Client: The target is a DUF3253 domain-containing protein from Limnobacter, and the site centres on its N-terminal loop and the helix that follows.

Target sequence: MNSADIDLPNAILTLLAQRRAGASICPSEVARQVGGADWRSWMEPVRQAGRQLAQEGRLRVTQKDATLDPTKPWHGAIRFRLPD

Starting nanobody: QVQLVETGGGLVQAGGSLRLSCAASGSIDSINYIGWFRQAPGKEREFVATISWIVGNTYYADSVKGRFTISRDNGKNMVYLQMHSLKPEDTAIYYCAATNTFLRSRASSYDYWGQGTQVTVSS

The two are predicted to dock like this:
Amino acid sequence: MNSADIDLPNAILTLLAQRRAGASICPSEVARQVGGADWRSWMEPVRQAGRQLAQEGRLRVTQKDATLDPTKPWHGAIRFRLPD
Amino acid sequence: QVQLVETGGGLVQAGGSLRLSCAASGSIDSINYIGWFRQAPGKEREFVATISWIVGNTYYADSVKGRFTISRDNGKNMVYLQMHSLKPEDTAIYYCAATNTFLRSRASSYDYWGQGTQVTVSS
């Protein structure tokens, strides 16, 4: 099953909707849900889906409580959150 | 564990409208999409439209964009397909289907299916 067939934006938003208000998720939580044992190969597609959602205003990407600019490069551990 | 029942099919003149309804019951909290597929005689089932059950995003096959609208009522566990500007080519059995995967447009990824409702569009 390849990444083109999986609705990663909806997977991110669905997982967030299932958490309590204000919660965040790690991209690896989404990757494990869609990829199982092969979850590492899904990390970059999930991060790209998160970036796309953030550019559309439907998600916030954060690092240590700072909201990252989705149009710029980022590195290291990030978290996904619903917009304020 | 999910049951789907379609209603609203029938005979209509070209250019006319119909509204299909799908009543969902059972373990629907785990469902990611409820949508519609159709099958004309001698053809494979084809994707028509689907809605992400929790989030509410809608997705359409190119052949129906602008003519069909999918919607949901989570309080009543209903999904609707409003069809306008119907063409003879829309004649088919329409199936409501549900999946707990994130593969929204592939019939093989939908595990739960209704019995179907006939839509016939006369010229």

How do they meet?

Consultant: Every structure and outcome we discuss is computed, not measured. Numbering runs sequentially along each chain, without an antibody scheme. The binder's Tyr33 in CDR1 and Tyr59 in CDR2 hydrogen-bond to target Asp7. Also in CDR2, Val55 rests against target Leu13, and Asn57 hydrogen-bonds to target Arg58. In CDR3, Phe102 lies against the helix and Leu103 against the loop, while Arg104 and Arg106 form salt bridges with target Asp7 and Asp5, respectively.

Client: With that as the baseline, what does I54F do?

Consultant: Predicted affinity is lower. Ile54 in CDR2 only grazes target Thr14, Ala17 and Gln18, and an aromatic ring may be too bulky there. The candidate has no reliable pose, so its contacts are unknown.

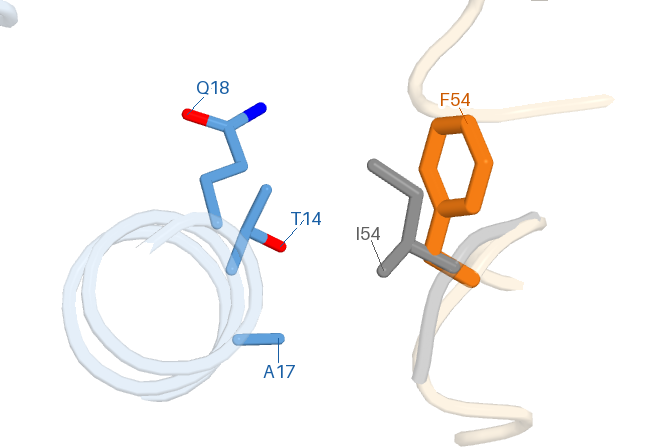
I54F beside target Thr14, Ala17 and Gln18, with the old side chain gray, the new one orange and target residues blue. Each close-up shows one of several predicted models, with close polar atoms joined by dashes; the text goes by what most predictions agree on, which may be fewer bonds.

Client: What about S52T, Y59R and F102Y together?

Consultant: They lower predicted affinity, and no dependable pose emerges. In the baseline, Ser52 brushes target Asn10, Tyr59 bonds to Asp7, and Phe102 sits against Asn10, Ala11 and Thr14. Any of the substitutions could be responsible.

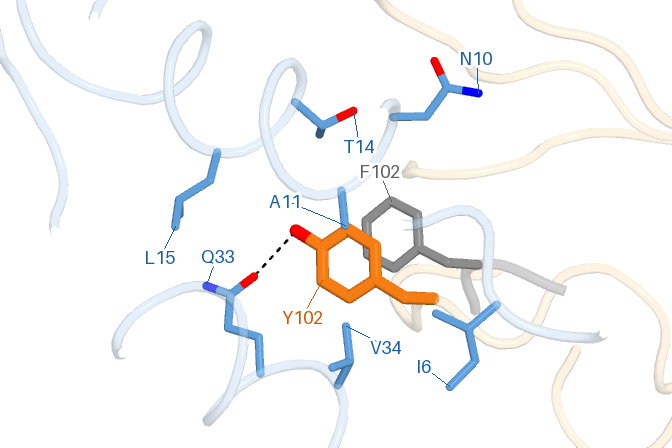
F102Y among target Asn10, Ala11, Thr14 and their neighbours.

Client: And F102E alone?

Consultant: Predicted affinity is again lower. The new contacts are uncertain, but replacing the ring with a carboxylate probably sacrifices nonpolar contact with the helix and brings negative charge near target Asp7.

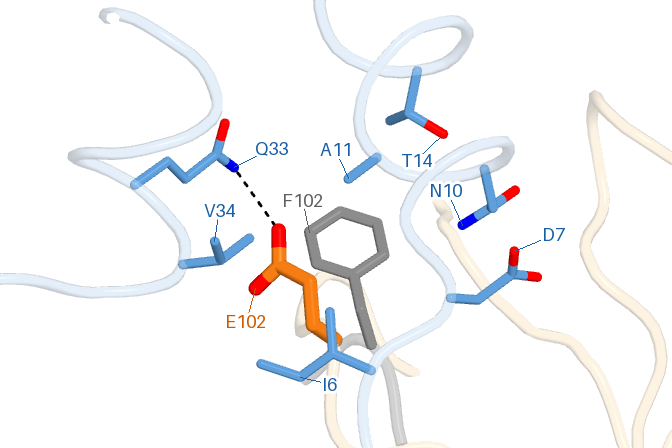
F102E with target Asp7, Asn10, Ala11 and Thr14.

Client: How does a candidate with V55S, N57Y and R106E fare?

Consultant: It comes out lower in predicted affinity and cannot be placed reliably. Serine offers target Leu13 less nonpolar surface, tyrosine may disrupt the bond to target Arg58, and glutamate would face target Asp5 with a like charge. These possible costs cannot be separated.

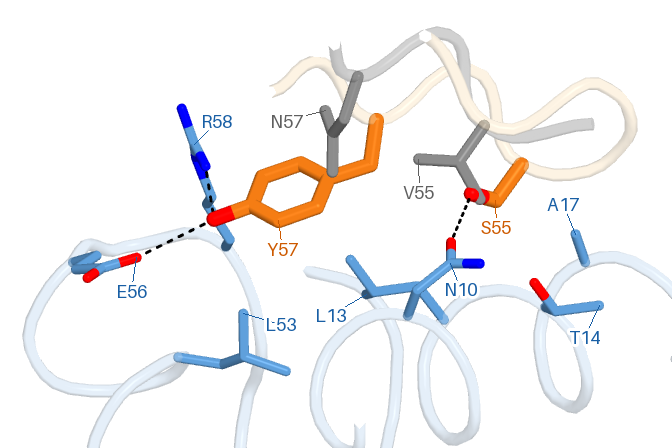
N57Y and V55S near target Leu13, Thr14 and Arg58.

Client: What happens with N57Q?

Consultant: Predicted affinity is higher, making this the baseline. Gln57 hydrogen-bonds to target Arg58 just as Asn57 does, so the contacts do not explain the gain.

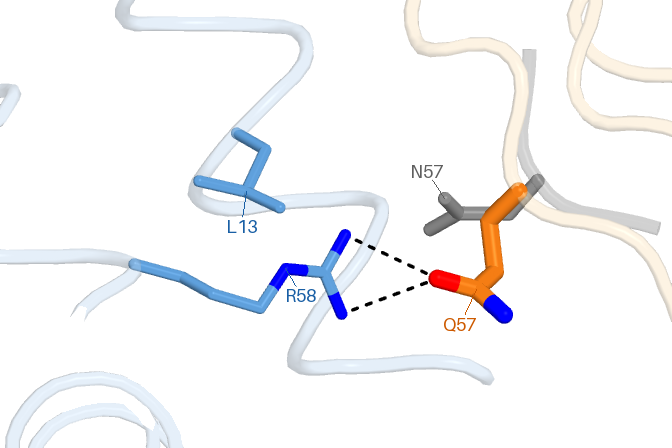
N57Q beside target Leu13 and Arg58.

Client: Suppose we add Y59R, L103I and R106P.

Consultant: Predicted affinity is much lower, with no trustworthy pose. The baseline uses Tyr59 to bond to target Asp7, Leu103 to cover Asp5 and Ile6, and Arg106 to pair with Asp5. Proline cannot keep that salt bridge and may distort CDR3, though the other substitutions could also contribute.

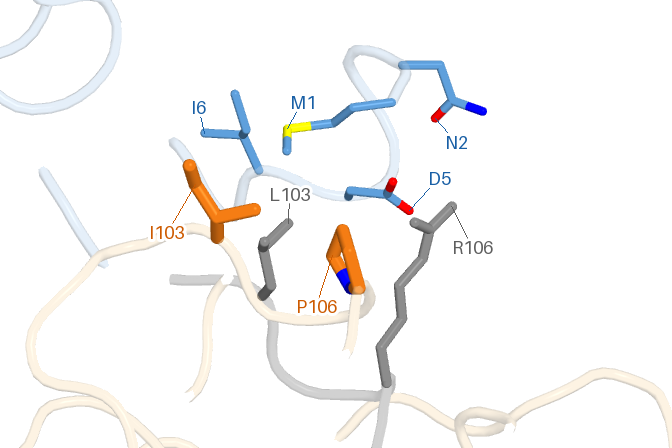
L103I and R106P with target Met1, Asn2, Asp5 and Ile6.

Client: What does Q57T give?

Consultant: Higher predicted affinity, so Thr57 enters the baseline. The hydrogen bond to target Arg58 persists. A compact hydroxyl side chain may cost less to hold in place than either amide, but the contacts alone show no reason.

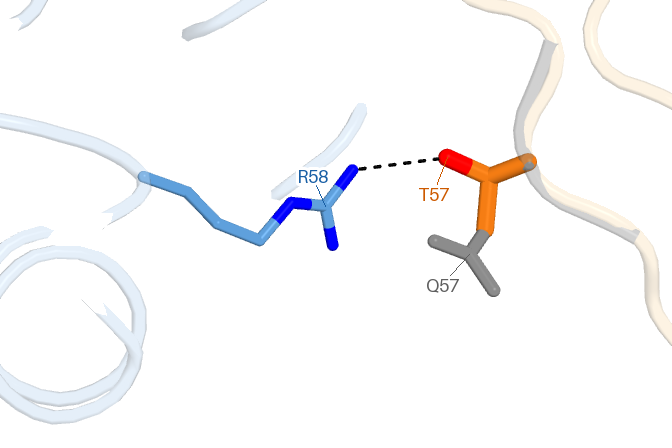
Q57T next to target Arg58.

Client: And L103R?

Consultant: Predicted affinity is about the same, and the baseline keeps leucine. Both side chains lie against target Met1, Asp5 and Ile6, suggesting that arginine's hydrocarbon stem can stand in for leucine.

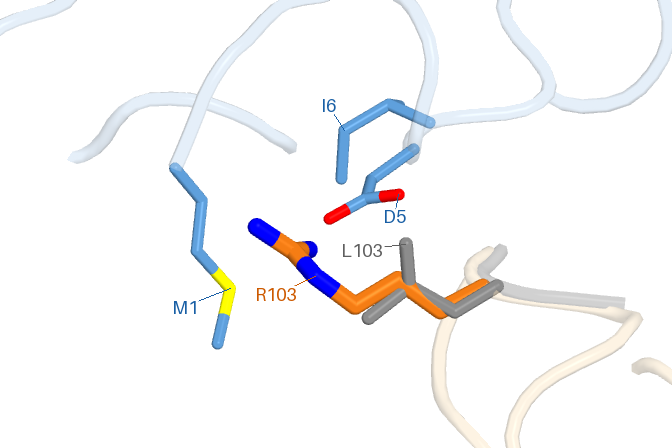
L103R against target Met1, Asp5 and Ile6.

Client: What if L103R comes with S52D and I54P?

Consultant: That candidate has higher predicted affinity, and all three substitutions carry forward. Ser52 hydrogen-bonds to target Asn10 in the preceding baseline, whereas Asp52 bonds to and nestles against both Asn10 and Thr14. Pro54 settles against target Thr14 and Gln18, while Arg103's contact narrows to Ile6.

Elsewhere, binder Asn32 gains a hydrogen bond to target Gln18, Thr57 gains one to Asn10, and Tyr59 closes against Asp7. Binder Tyr33 loses its bond to target Asp7 and its packing with Asp7 and Asn10. Since L103R alone is neutral, the CDR2 substitutions probably drive the gain.

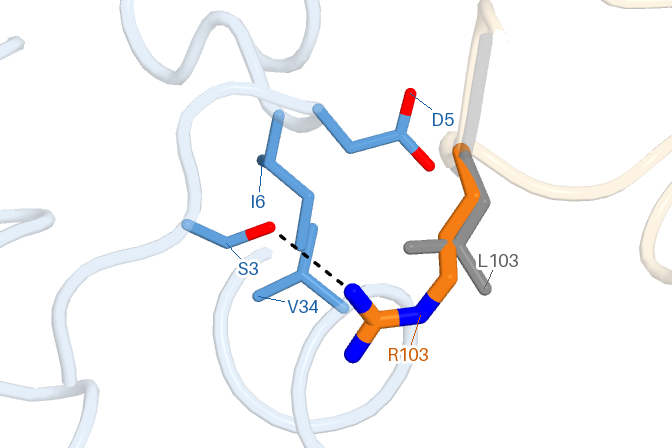
L103R near target Ser3, Asp5, Ile6 and Val34, with the old binder superimposed on the new pose.

Client: How about D52H, R103F and S105K?

Consultant: Predicted affinity is far lower, and the binding geometry is unresolved. The substitutions put at risk Asp52's bonds to target Asn10 and Thr14, Arg103's contact with Ile6, and Ser105's hydrogen bonds to Asp5. Larger side chains may not fit at binder positions 52 and 105.

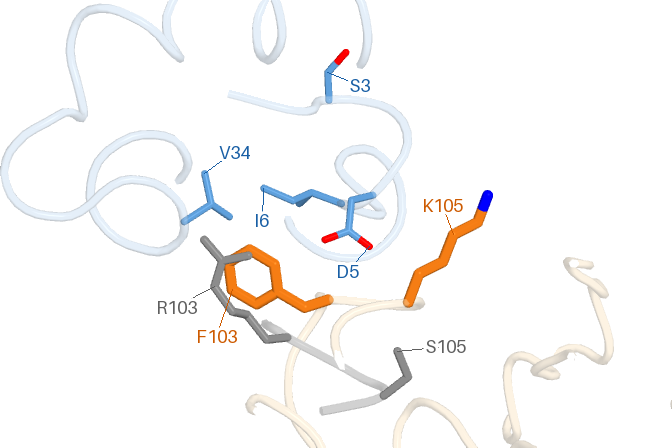
R103F and S105K near target Ser3, Asp5, Ile6 and Val34.

Client: What about just D52N?

Consultant: Much lower predicted affinity, with no dependable pose. Asparagine is nearly aspartate's size, but it drops the charge and swaps an acceptor oxygen for a donor group. I infer that the carboxylate matters for accepting hydrogen bonds from target Asn10 and Thr14.

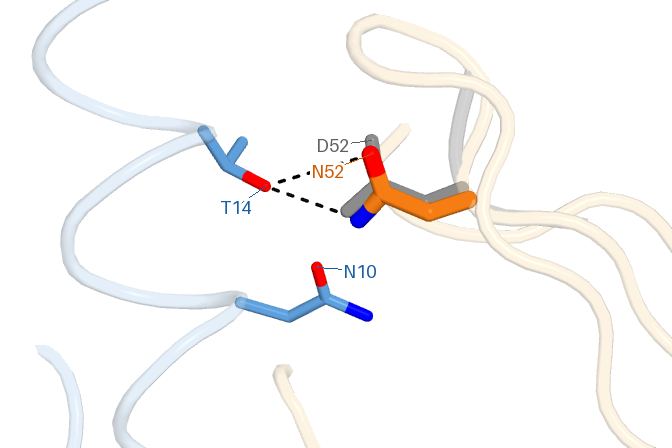
D52N beside target Asn10 and Thr14.

Client: And D29S with R103L?

Consultant: The pair leaves predicted affinity far lower and the pose uncertain. Baseline Asp29 only skims target Gln18, and Arg103 leans on target Ile6. Those contacts do not explain so large a drop. Leucine and arginine are interchangeable in an earlier baseline, so their effect may depend on context.

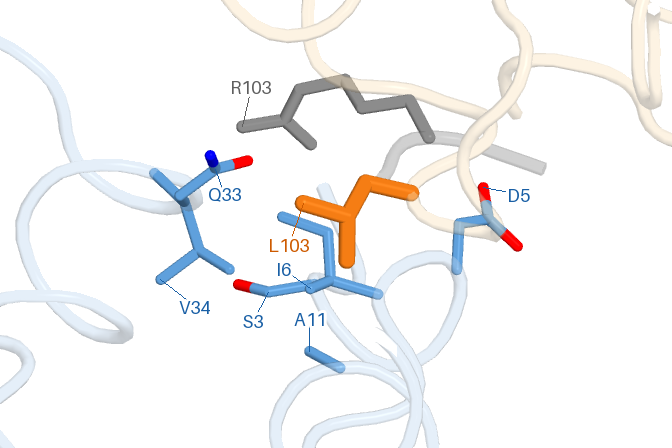
R103L with target Asp5, Ile6, Gln33 and Val34.

Client: What does P54S do?

Consultant: Predicted affinity is sharply lower. Pro54 presses against target Thr14 and Gln18, while the serine candidate cannot be positioned with confidence. A small polar side chain probably supplies too little nonpolar surface there.

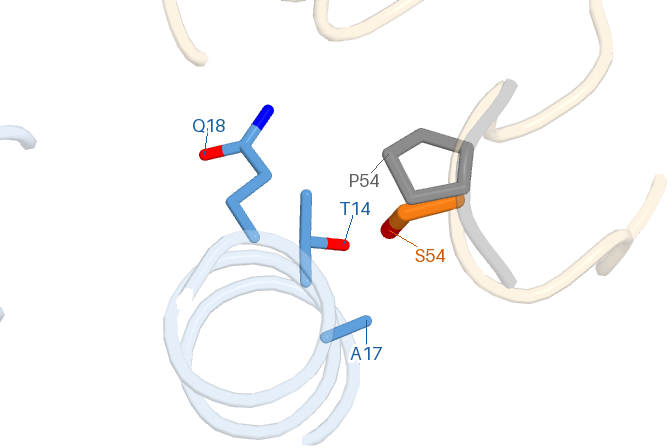
P54S near target Thr14, Ala17 and Gln18, with the candidate overlaid on the earlier design's pose.

Client: How do V55I and R104K fare?

Consultant: Predicted affinity is higher, and both join the baseline. Ile55 keeps valine's contacts with target Leu13 and Thr14, perhaps filling the space better. Lys104 retains the hydrogen bond to target Ala4's backbone and the bonds from its own backbone to Asp5, but sheds arginine's other Asp5 contacts. Binder Thr57 now packs against target Asn10 as Asp52 stops doing so, and Arg106 settles against target Asp5. Neither substitution can take sole credit.

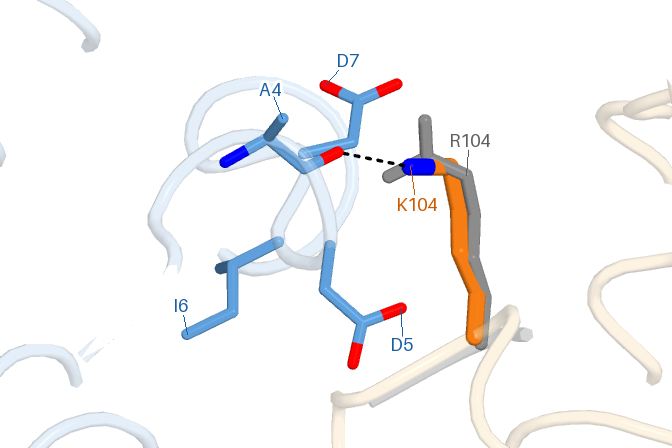
R104K along target Ala4, Asp5, Ile6 and Asp7.

Client: What about I55A?

Consultant: It makes predicted affinity far lower. No reliable pose shows the new contacts, but alanine is probably too short to cover target Leu13 and Thr14 as isoleucine does.

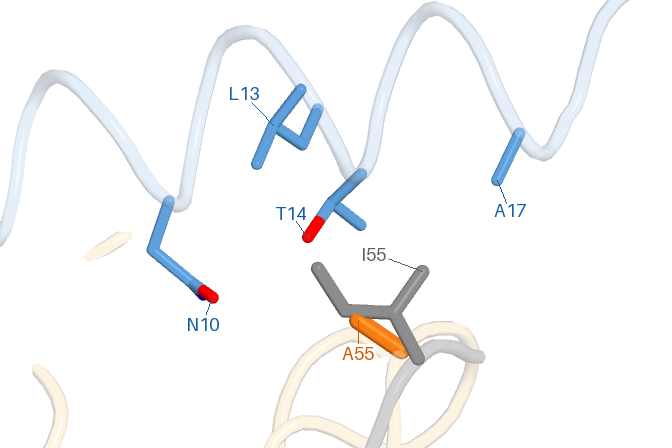
I55A near target Asn10, Leu13, Thr14 and Ala17, with the candidate overlaid on the earlier design's pose.

Client: And N32Q, I55L and Y59F?

Consultant: Predicted affinity is much lower, without a credible pose. Glutamine lengthens the side chain that bonds to target Gln18, and leucine moves the branch point facing Leu13 and Thr14. Phenylalanine removes the hydroxyl from Tyr59, which by now hydrogen-bonds to target Asp7 and Asn10. Any of these could matter.

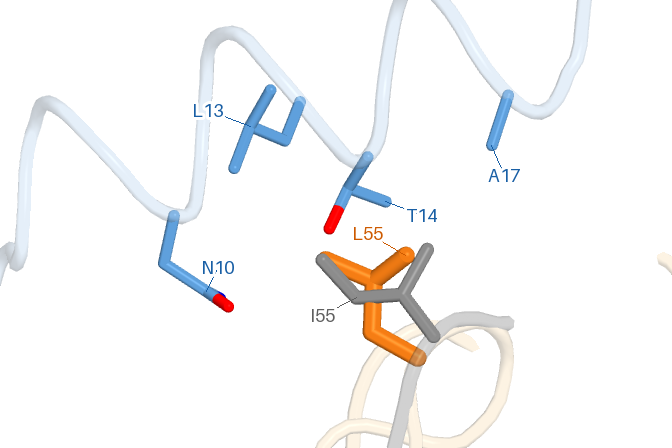
I55L among target Asn10, Leu13, Thr14 and Ala17.

Client: What comes of N32I, P54I and N100T?

Consultant: This candidate is higher in predicted affinity and becomes the baseline. Ile54 reaches target Thr14 and Gln18, where Pro54 at this stage meets only Thr14. Ile32 gives up the hydrogen bond to target Gln18 and merely brushes the helix. Binder Asp52 stops packing against target Thr14 but keeps its hydrogen bond, and position 100 makes no lasting contact either way. The wider reach of Ile54 may help, but its effect is not isolated.

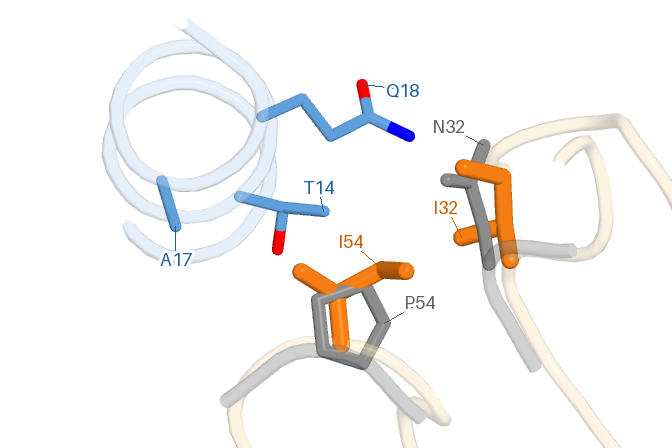
P54I and N32I beside target Thr14, Ala17 and Gln18.

Client: How about D29S with K104Y?

Consultant: Predicted affinity is essentially unchanged, so the baseline stands. Ser29 grazes target Gln18 as aspartate does. Tyr104 keeps the backbone-to-backbone bond with target Asp5 and lies against that residue, but loses lysine's other hydrogen bonds. Binder Arg103 gains packing and a salt bridge with target Asp5, plus a bond to Asn2's backbone. Gains and losses may cancel.

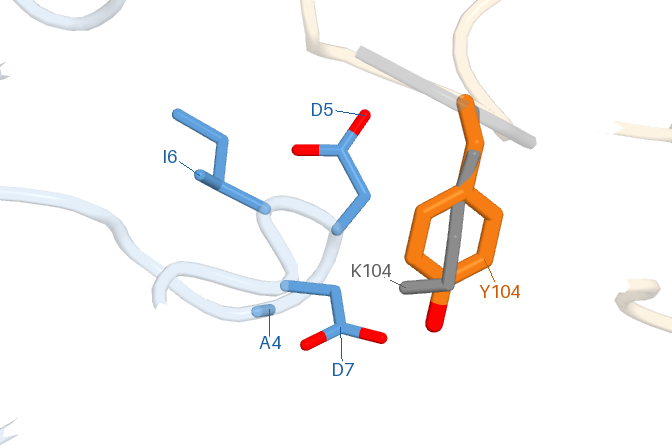
K104Y along target Ala4, Asp5, Ile6 and Asp7.

Client: And I54Q, F102I and R103E?

Consultant: Together they give far lower predicted affinity and no reliable placement. Baseline Phe102 nestles among target Ala11, Thr14, Leu15, Gln33 and Val34, a space isoleucine may underfill. Gln54 would put a polar group where isoleucine meets target Thr14 and Gln18, and Glu103 would replace the arginine on target Ile6 with a negative charge beside an acidic loop. Their shares of the loss are unknown.

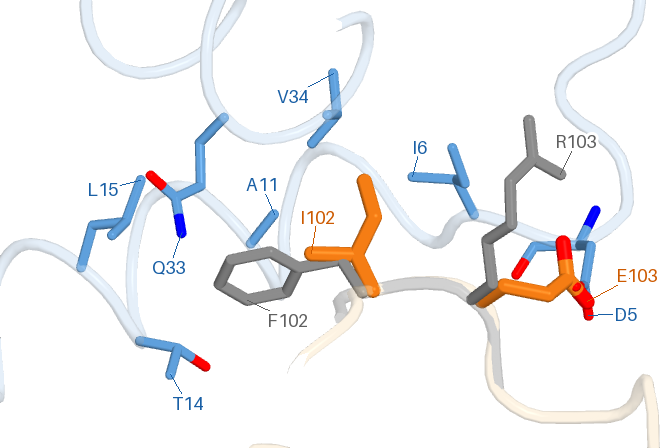
F102I and R103E near target Asp5, Ile6, Ala11, Leu15 and Val34, with the candidate overlaid on the earlier design's pose.

Client: Which design is best overall?

Consultant: The current baseline, whose predicted affinity is far higher than the starting nanobody's and whose interface is modelled with confidence. It carries N32I, S52D, V55I, N57T, N100T, L103R and R104K, with position 54 back at isoleucine.

Its sequence: QVQLVETGGGLVQAGGSLRLSCAASGSIDSIIYIGWFRQAPGKEREFVATIDWIIGTTYYADSVKGRFTISRDNGKNMVYLQMHSLKPEDTAIYYCAATTTFRKSRASSYDYWGQGTQVTVSS

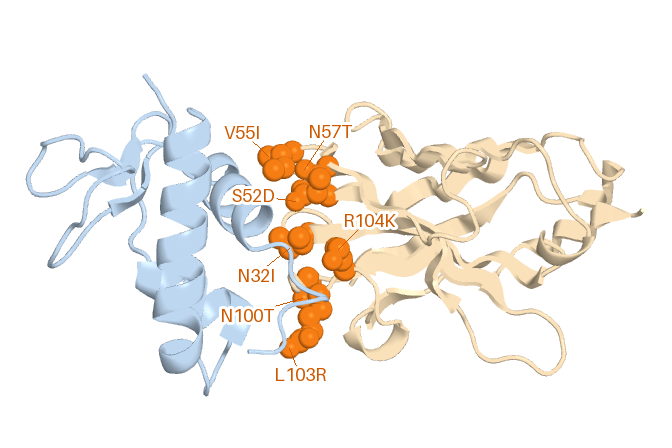
The whole final complex, with the target pale blue, the binder pale orange and side chains that differ from the start as orange spheres.

Client: So what does this target want from a binder?

Consultant: Along the helix, the predictions favor hydrogen bonds flanked by aliphatic packing. In CDR2, that means a carboxylate at 52 for target Asn10 and Thr14, threonine at 57 for Asn10, and tyrosine at 59 for Asp7 and Asn10. Isoleucines at 54 and 55 cover target Leu13, Thr14 and Gln18, with proline also workable at 54 and valine at 55.

In CDR3, they favor phenylalanine at 102 for the patch around target Ala11, Leu15 and Val34, followed by a basic stretch along the acidic loop. Binder Arg103 rests on target Ile6, while the backbone at 104, Ser105 and Arg106 hold target Asp5. The side chain at 104 appears to allow some variety.

The clearest things to avoid, from single substitutions, are asparagine at 52, phenylalanine or serine at 54, alanine at 55 and glutamate at 102. The predictions also lean against replacing Tyr59 or putting acidic residues at 103 or 106, though that evidence comes only from combined substitutions.